# Design review: a nanobody against a Sphingomonadales DUF4177 protein

The target is a DUF4177 domain-containing protein from Sphingomonadales, or possibly one domain of it. The site spans a helix, neighboring strands and nearby loops. The binder is a 118-residue nanobody, numbered sequentially along its chain.

Target sequence: MSAGKEFLAWDYHFASEGHSVPSPEFLRTKLTEFYEQGWSLVSAVPYTERGQEGFTTGIMHYLDRVIRP

Starting nanobody: QVQLVESGGGLVQAGGSLRLSCVVSGSDFSKYDYGWYRQAPGKQRELVAAILTTGTTYYVDSVKGRFTISKDNAKKTVYLQMNSLKPEDTADYFCNLQDPYSTRRQVWGQGTQVTVSS

Predicted structure:
């Protein structure tokens, strides 16, 4: 059987932290921790909440990793 | 219901030290990321330090080498050791608990005031 994959979504909503832009260093810290747990970043998608058109309010990160048999 | 209660704030002279404590109840303490934020009057709340589930730490540049975040799982307590305090460190300090998979799922303490006089 081939090894499977598992998936994770990390919702970094920086507006909840009182910021209008992402913190690069916090982002690096979190992604490094995910990497150390075996995760790889597949996609990062900026998003806007309803009523906040024209402003990115967060970044959804999609990660995967190989499940060891 | 998760609750965070901060203590240890106060008035201190520049160059002095304070240790903030944040006692966490109503949660599985080890499952969350913890942070200390601060907010000075008229300013946005800023992340000062964080300690992640694995023990990895983060510090904003202005406090590196002076502040240390730590946690004690047995006491369900998060600490911020603040050394070499400066007047610009004056702020309300808030403990924060976050789900490691979404910053939207978070809990705040009520805050503890730190005032650093020259």
């Amino acid at each position: 059987m081939s090894a499977g994959k598992e998936f994770l979504a990390w919702d970094y909503h920086f507006a909840s932290e009182g910021h209008s832009v992402p913190s690069p260093e916090f982002l690096r810290t979190k992604l490094t921790e995910f990497y150390e747990q075996g995760w790889s970043l597949v996609s990062a998608v900026p998003y806007t909440e309803r009523g906040q058109e024209g402003f990115t309010t967060g970044i959804m990160h999609y990660l995967d990793r190989v499940i060891r048999p | 219901q998760v609750q965070l209660v901060e203590s240890g704030g106060g008035l201190v002279q520049a160059g002095g030290s304070l240790r903030l404590s944040c006692v966490v109840s109503g949660s599985d303490f080890s499952k969350y990321d913890y942070g200390w934020y601060r907010q000075a009057p008229g300013k946005q709340r800023e992340l000062v330090a964080a300690i992640l589930t694995t023990g990895t730490t983060y510090y904003v540049d202005s406090v590196k080498g002076r502040f240390t975040i730590s946690k004690d799982n047995a006491k369900k307590t998060v600490y911020l050791q603040m050394n070499s305090l400066k007047p610009e460190d004056t702020a309300d300090y808030f403990c924060n608990l976050q789900d490691p998979y979404s910053t939207r799922r978070q809990v705040w303490g009520q805050g503890t005031q730190v005032t650093v006089s020259s």

All structures and outcomes here come from computation, with no affinity measured. Each step modifies the baseline, the best design so far, and is compared with it. Substitutions are always in the binder.

## CDR2 and CDR3 across the helix and strands

Step 1 is P100R in CDR3, where the proline's backbone hydrogen-bonds to target Lys30. Predicted binding stays about the same. Arginine keeps that bond, forms a salt bridge with target Glu33 and hydrogen-bonds to Gln37, while binder Tyr101 loses its packing on target Phe34. The gains and the loss may cancel.

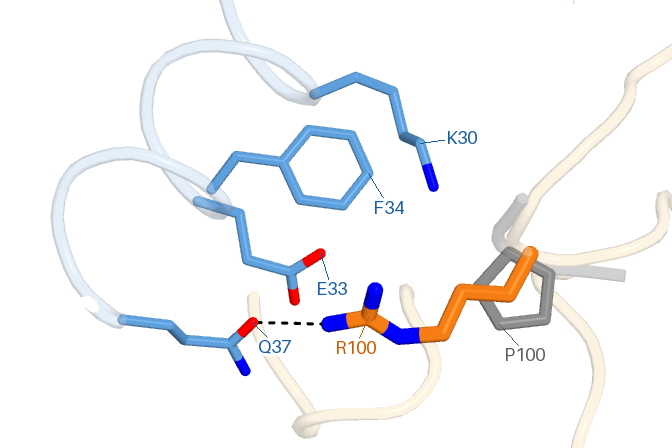
P100R beside target Lys30, Glu33, Phe34 and Gln37, with the old side chain gray, the new one orange and target residues blue. Only one of the repeated predictions is pictured each time, with dashes for its possible hydrogen bonds; the discussion ignores those that don't recur across predictions.

Step 2 pairs Y58F with R104S. In CDR2, Tyr58 packs on target Glu25, Phe26 and Thr29. In CDR3, Arg104 forms salt bridges with target Asp11 and Glu49, rests on His13 and hydrogen-bonds to Tyr47. The pair performs much like the baseline in silico. Phe58 loses Thr29, Ser104 hydrogen-bonds to Asp11 and His13, and binder Ser102 now packs on Asp11, perhaps helping to offset the missing salt bridges.

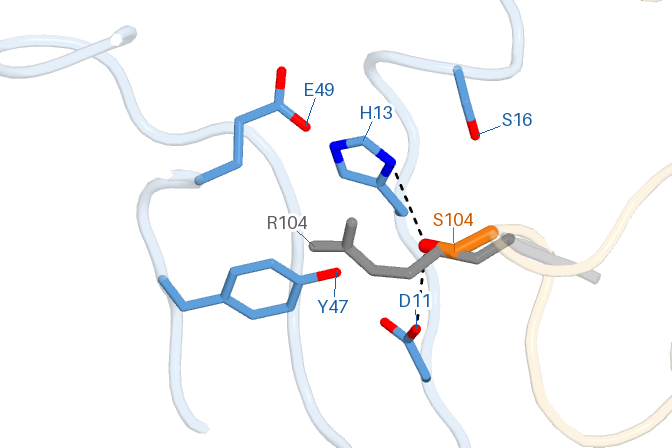
R104S with target Asp11, His13, Ser16, Tyr47 and Glu49.

Step 3 combines T53N and Y58R in CDR2. Thr53 has no consistent target contact, while Tyr58 lies against the start of the helix. Together they are predicted to weaken binding. No reliable binding arrangement emerges, so neither substitution can be singled out.

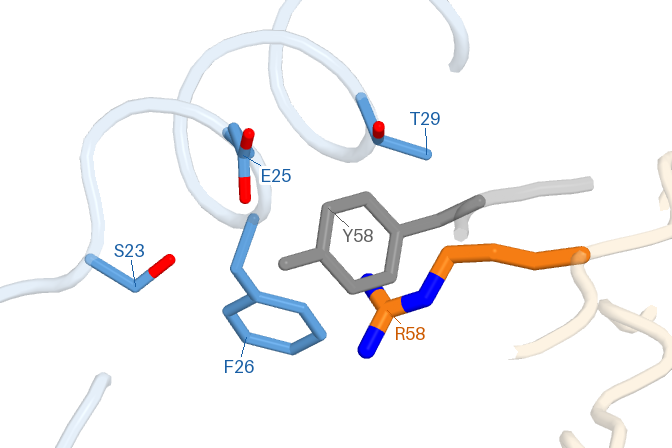
Y58R near target Ser23, Glu25, Phe26 and Thr29.

Step 4 makes Y58F alone, removing the hydroxyl from the ring that touches target Glu25, Phe26 and Thr29. The modelled interaction is essentially unchanged. Phenylalanine keeps Glu25 and Phe26, suggesting that the hydroxyl and the Thr29 contact add little.

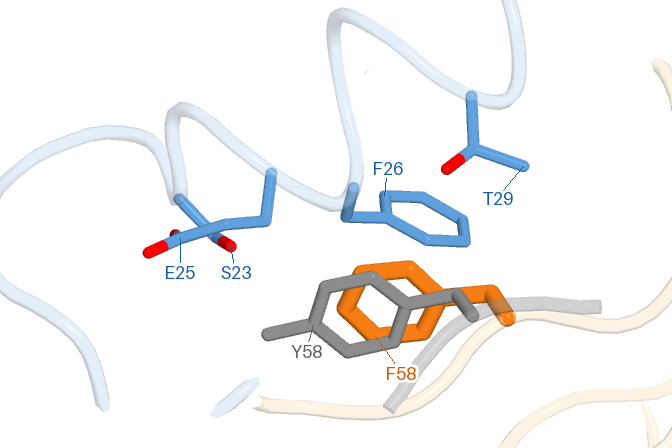
Y58F beside target Ser23, Glu25, Phe26 and Thr29.

Step 5, T54V, replaces a CDR2 threonine that packs on target Glu33 and hydrogen-bonds to it. This is expected to make little difference. Valine has a similar shape, keeps the packing and bonds to Glu33 through its backbone, which may cover for the lost hydroxyl.

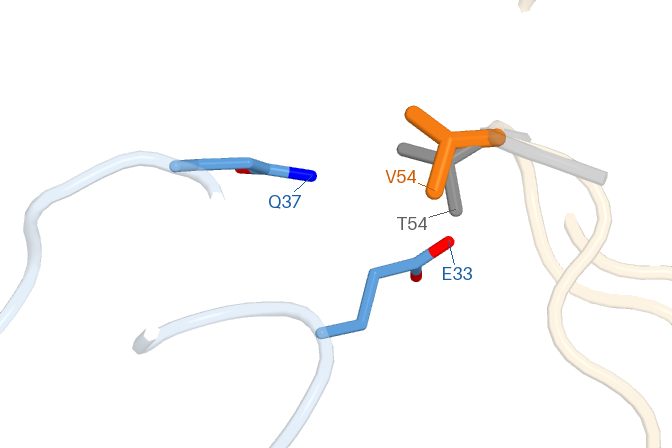
T54V with target Glu33 and Gln37.

Step 6, R104G, removes the side chain that reaches target Asp11, His13, Tyr47 and Glu49. It underperforms in silico, and the complex cannot be modelled with confidence. Since serine was tolerated in step 2, lost charge is an unlikely sole cause. Glycine may loosen the loop, and it has no side chain to hydrogen-bond to Asp11.

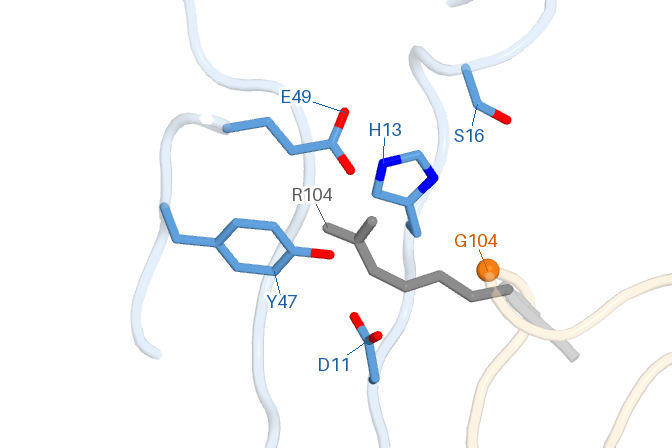
R104G near target Asp11, His13, Ser16, Tyr47 and Glu49.

Step 7 is L52K, at a CDR2 leucine packed against target Lys30 and Glu33. The modelled interaction gets far weaker, and the binder's placement becomes uncertain. Although lysine could pair with Glu33, it plausibly suffers from putting a positive charge into a nonpolar contact beside Lys30.

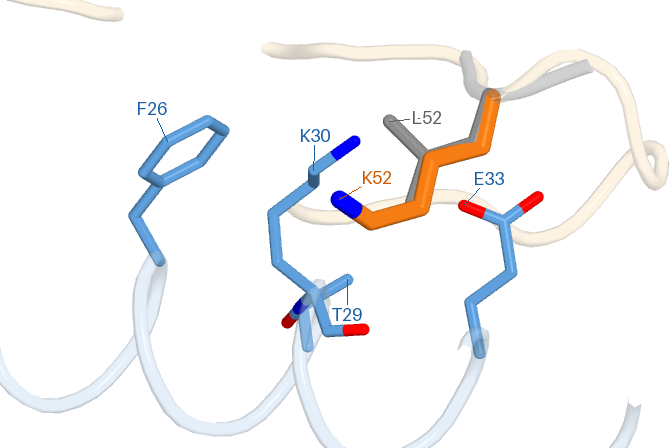
L52K laid onto the earlier design's pose, with target Phe26, Thr29, Lys30 and Glu33.

Step 8 joins P100F and R104K. Pro100 bonds to target Lys30 through its backbone, and Arg104 pairs with Asp11 and Glu49. The combination is expected to hurt badly. Without a dependable structure or either substitution tested alone, the cause stays open, though retaining a positive charge at 104 is evidently no guarantee.

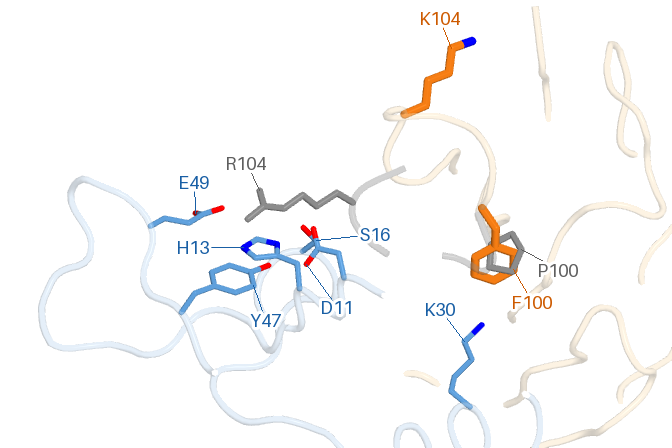
P100F and R104K laid onto the earlier design's pose, with target Asp11, His13, Ser16, Lys30, Tyr47 and Glu49.

## The helix face and the strand edge

Step 9, T56L, changes a CDR2 threonine that only grazes target Thr29. It is predicted to strengthen binding and becomes the baseline. Leucine packs on target Thr32 and Glu33, and the backbone of binder Thr53 gains a hydrogen bond to Glu33. The longer, nonpolar side chain probably covers helix surface that threonine cannot reach.

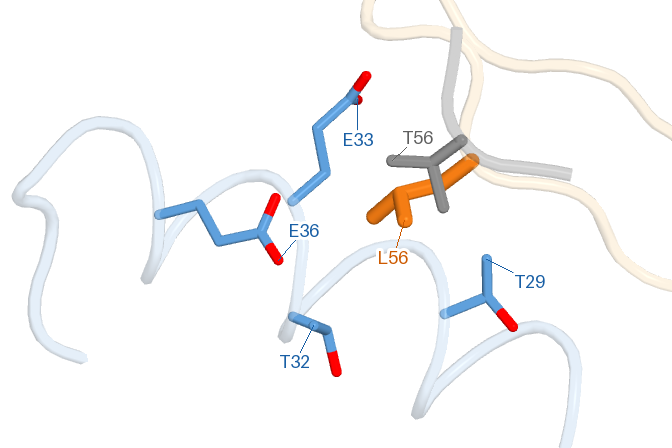
T56L beside target Thr29, Thr32, Glu33 and Glu36.

Step 10 is Y101L. This CDR3 tyrosine packs on target Leu8 and Phe34 and makes a backbone-to-backbone hydrogen bond with Asp11. Predicted binding holds level, so tyrosine stays. Leucine preserves all these contacts, suggesting that the patch needs hydrophobic bulk but not necessarily a ring.

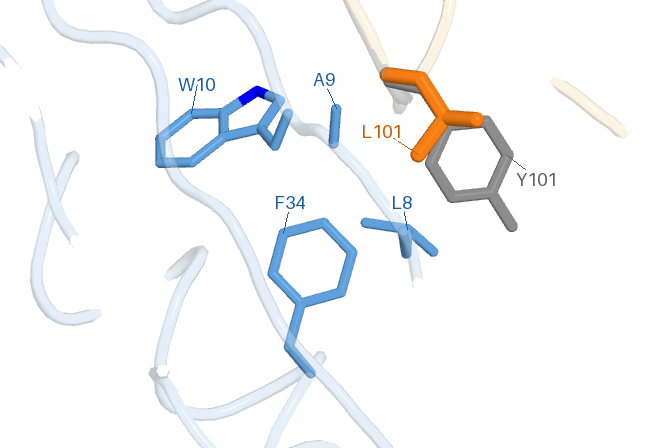
Y101L with target Leu8, Ala9, Trp10 and Phe34.

Step 11, Y58A, trims a tyrosine that now hydrogen-bonds to target Ser23 as well as packing on Glu25, Phe26 and Thr29. The variant outperforms the baseline in silico and replaces it. Alanine still touches Glu25 and Thr29, and binder Ala50 now packs on Phe26, although the Thr53 backbone bond to Glu33 disappears. Removing the ring may let CDR2 settle closer to the helix, which phenylalanine would not allow.

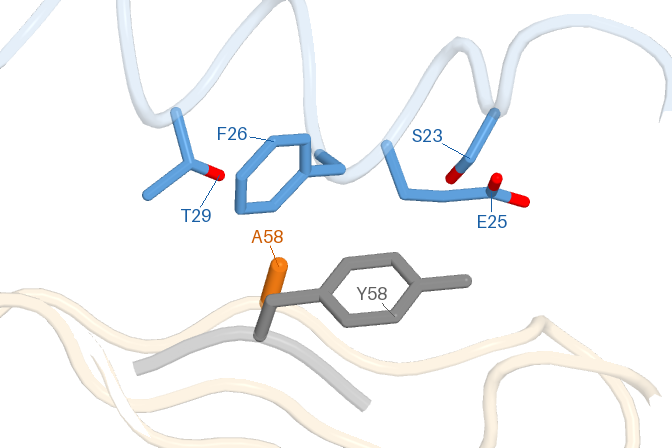
Y58A near target Ser23, Glu25, Phe26 and Thr29.

## CDR3 along the strands, and the far end of CDR2

Step 12 is S102K, at a serine that hydrogen-bonds to target Asp11. The substitution is expected neither to help nor to hurt. Lysine packs on Asp11 without forming a salt bridge, so its charge apparently goes unused. Binder Thr103 also gains packing on target Trp10.

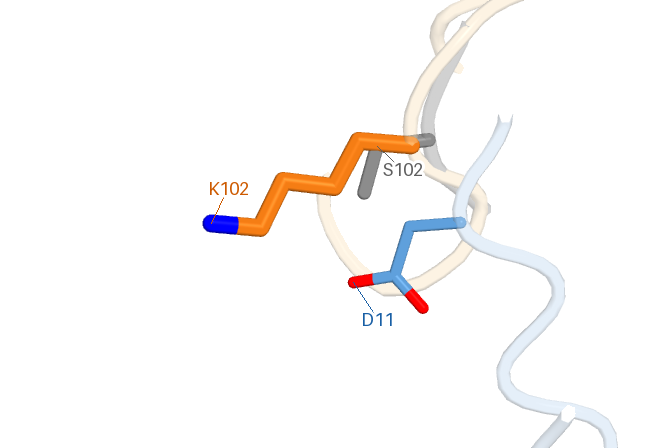
S102K beside target Asp11.

Step 13 makes R104S on its own, replacing the arginine's salt bridges to target Asp11 and Glu49 and its contacts with His13 and Tyr47. In silico, the result matches the baseline. Serine hydrogen-bonds to Asp11, while binder Gln44, Ser102 and Thr103 gain packing on target Val21, Asp11 and Phe26, respectively. The salt bridges look replaceable, perhaps because the interface adjusts around a small polar residue.

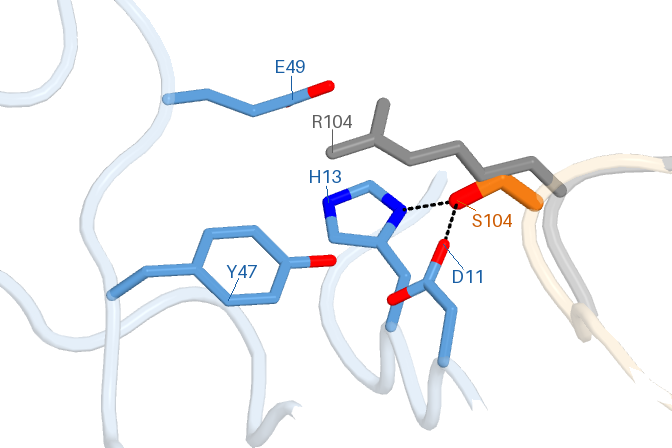
R104S with target Asp11, His13, Tyr47 and Glu49.

Step 14 combines Y59N and T103I. Tyr59 in CDR2 only brushes target Glu25. Thr103 pairs backbone-to-backbone with target Asp11, packs on Tyr12 and hydrogen-bonds to the His13 backbone. The pair is predicted to weaken binding greatly. Asn59 remains marginal, but Ile103 gives up threonine's hydrogen bonds and packs on Asp11 and Met60. Binder Tyr101 also loses its backbone bond to Asp11. Disrupted strand pairing is the likely cause, though neither substitution is tested alone.

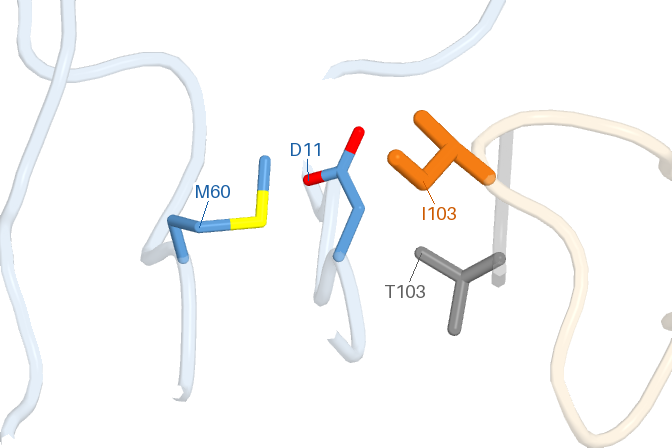
T103I with target Asp11 and Met60, showing the old binder laid onto the new pose.

Step 15, S102N, revisits the serine bonded to target Asp11. The modelled interaction hardly shifts. Asparagine packs on Asp11, binder Thr103 gains a hydrogen bond to the Asp11 backbone, and Arg104 packs on target Tyr47. As with lysine, the serine's own bond seems dispensable.

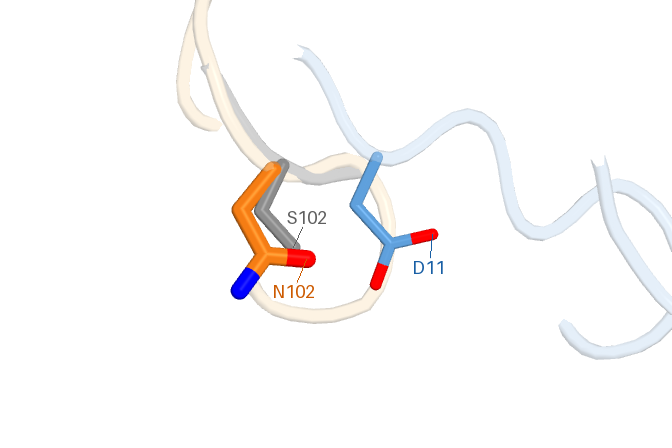
S102N beside target Asp11.

## CDR2 and CDR1 against the helix

Step 16 pairs L52V with Y59H. Leu52 packs on target Thr29, Lys30 and Glu33, while Tyr59 has only a glancing contact with Glu25. The modelled interaction gets stronger, and both substitutions enter the baseline. The new residues keep the same partners, but the backbones of binder Thr53 and Thr57 gain hydrogen bonds to target Glu33 and Thr29, respectively. A smaller, still nonpolar residue at 52 may let the loop sit closer, although the credit belongs to the pair.

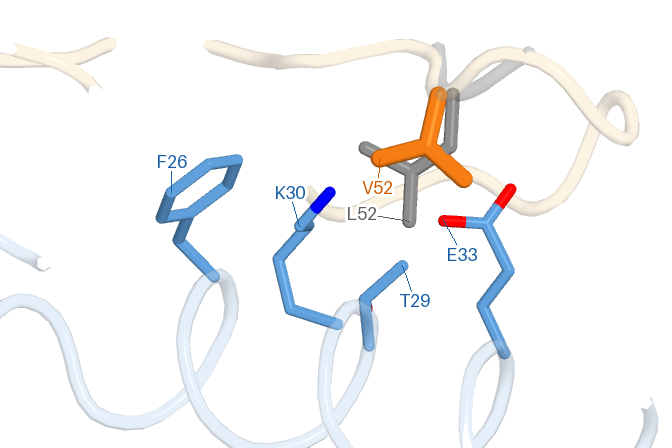
L52V with target Phe26, Thr29, Lys30 and Glu33.

Step 17 is T54S, at a threonine that packs on target Glu33 and bonds to it through both backbone and side chain. No appreciable change in binding is predicted, and threonine stays. Serine keeps all these contacts, so the methyl group appears unnecessary.

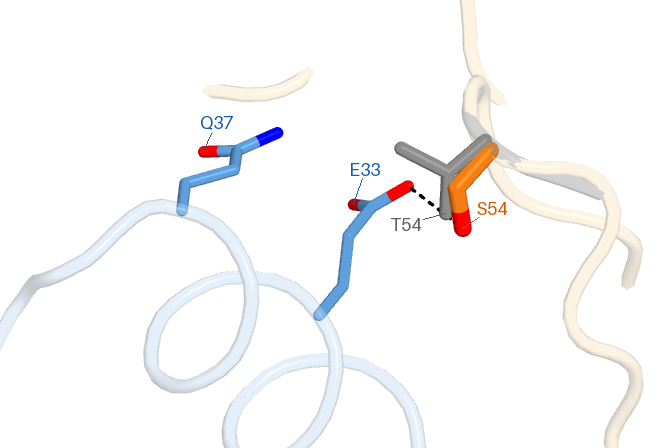
T54S beside target Glu33 and Gln37.

Step 18, D33T, changes a CDR1 aspartate that forms a salt bridge with target Lys30 but lies near the like-charged target Glu33. It is expected to hurt, so aspartate stays. Threonine packs on target Phe26, and binder Thr54 loses its hydrogen bonds to Glu33. New framework contacts, from Tyr37 to target Glu17 and from Leu47 to target His19, do not compensate. The salt bridge probably helps hold CDR2 in position on the helix.

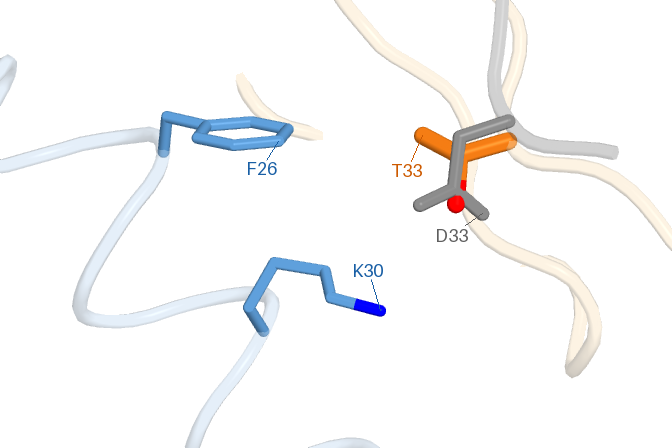
D33T with target Phe26 and Lys30.

## The full interface

The best design comes from step 16 and carries L52V, T56L, Y58A and Y59H, all in CDR2. It far outperforms the starting nanobody in silico, and its interface is predicted with confidence.

Final nanobody: QVQLVESGGGLVQAGGSLRLSCVVSGSDFSKYDYGWYRQAPGKQRELVAAIVTTGLTAHVDSVKGRFTISKDNAKKTVYLQMNSLKPEDTADYFCNLQDPYSTRRQVWGQGTQVTVSS

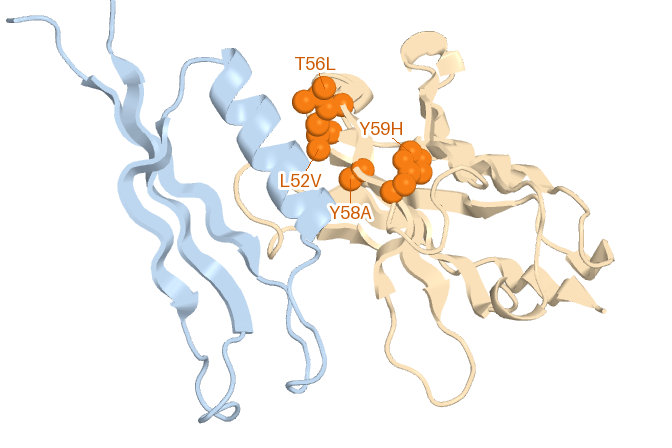
The whole final complex, with the target pale blue, the binder pale orange and side chains that differ from the start as orange spheres.

On the helix, the predictions favor close nonpolar packing supported by hydrogen bonds. That means a compact hydrophobic residue at binder position 52, leucine at 56 against target Thr32 and Glu33, and alanine over an aromatic ring at 58. Binder Asp33 is worth keeping opposite target Lys30, while position 54 accepts threonine, serine or valine.

Along the strands, they favor preserving the backbone pairing of binder residues 101 and 103 with target Asp11. Position 101 suits tyrosine or leucine against target Leu8 and Phe34, and threonine is the safest choice at 103. Position 102 tolerates varied polar residues, and 104 accepts arginine or serine.

The predictions argue against lysine at 52, glycine at 104 and threonine at 33. T53N with Y58R, P100F with R104K, and Y59N with T103I are also best avoided, though the evidence applies only to the pairs. Added positive charge at 100 or 102 brings no predicted gain, even beside acidic target residues.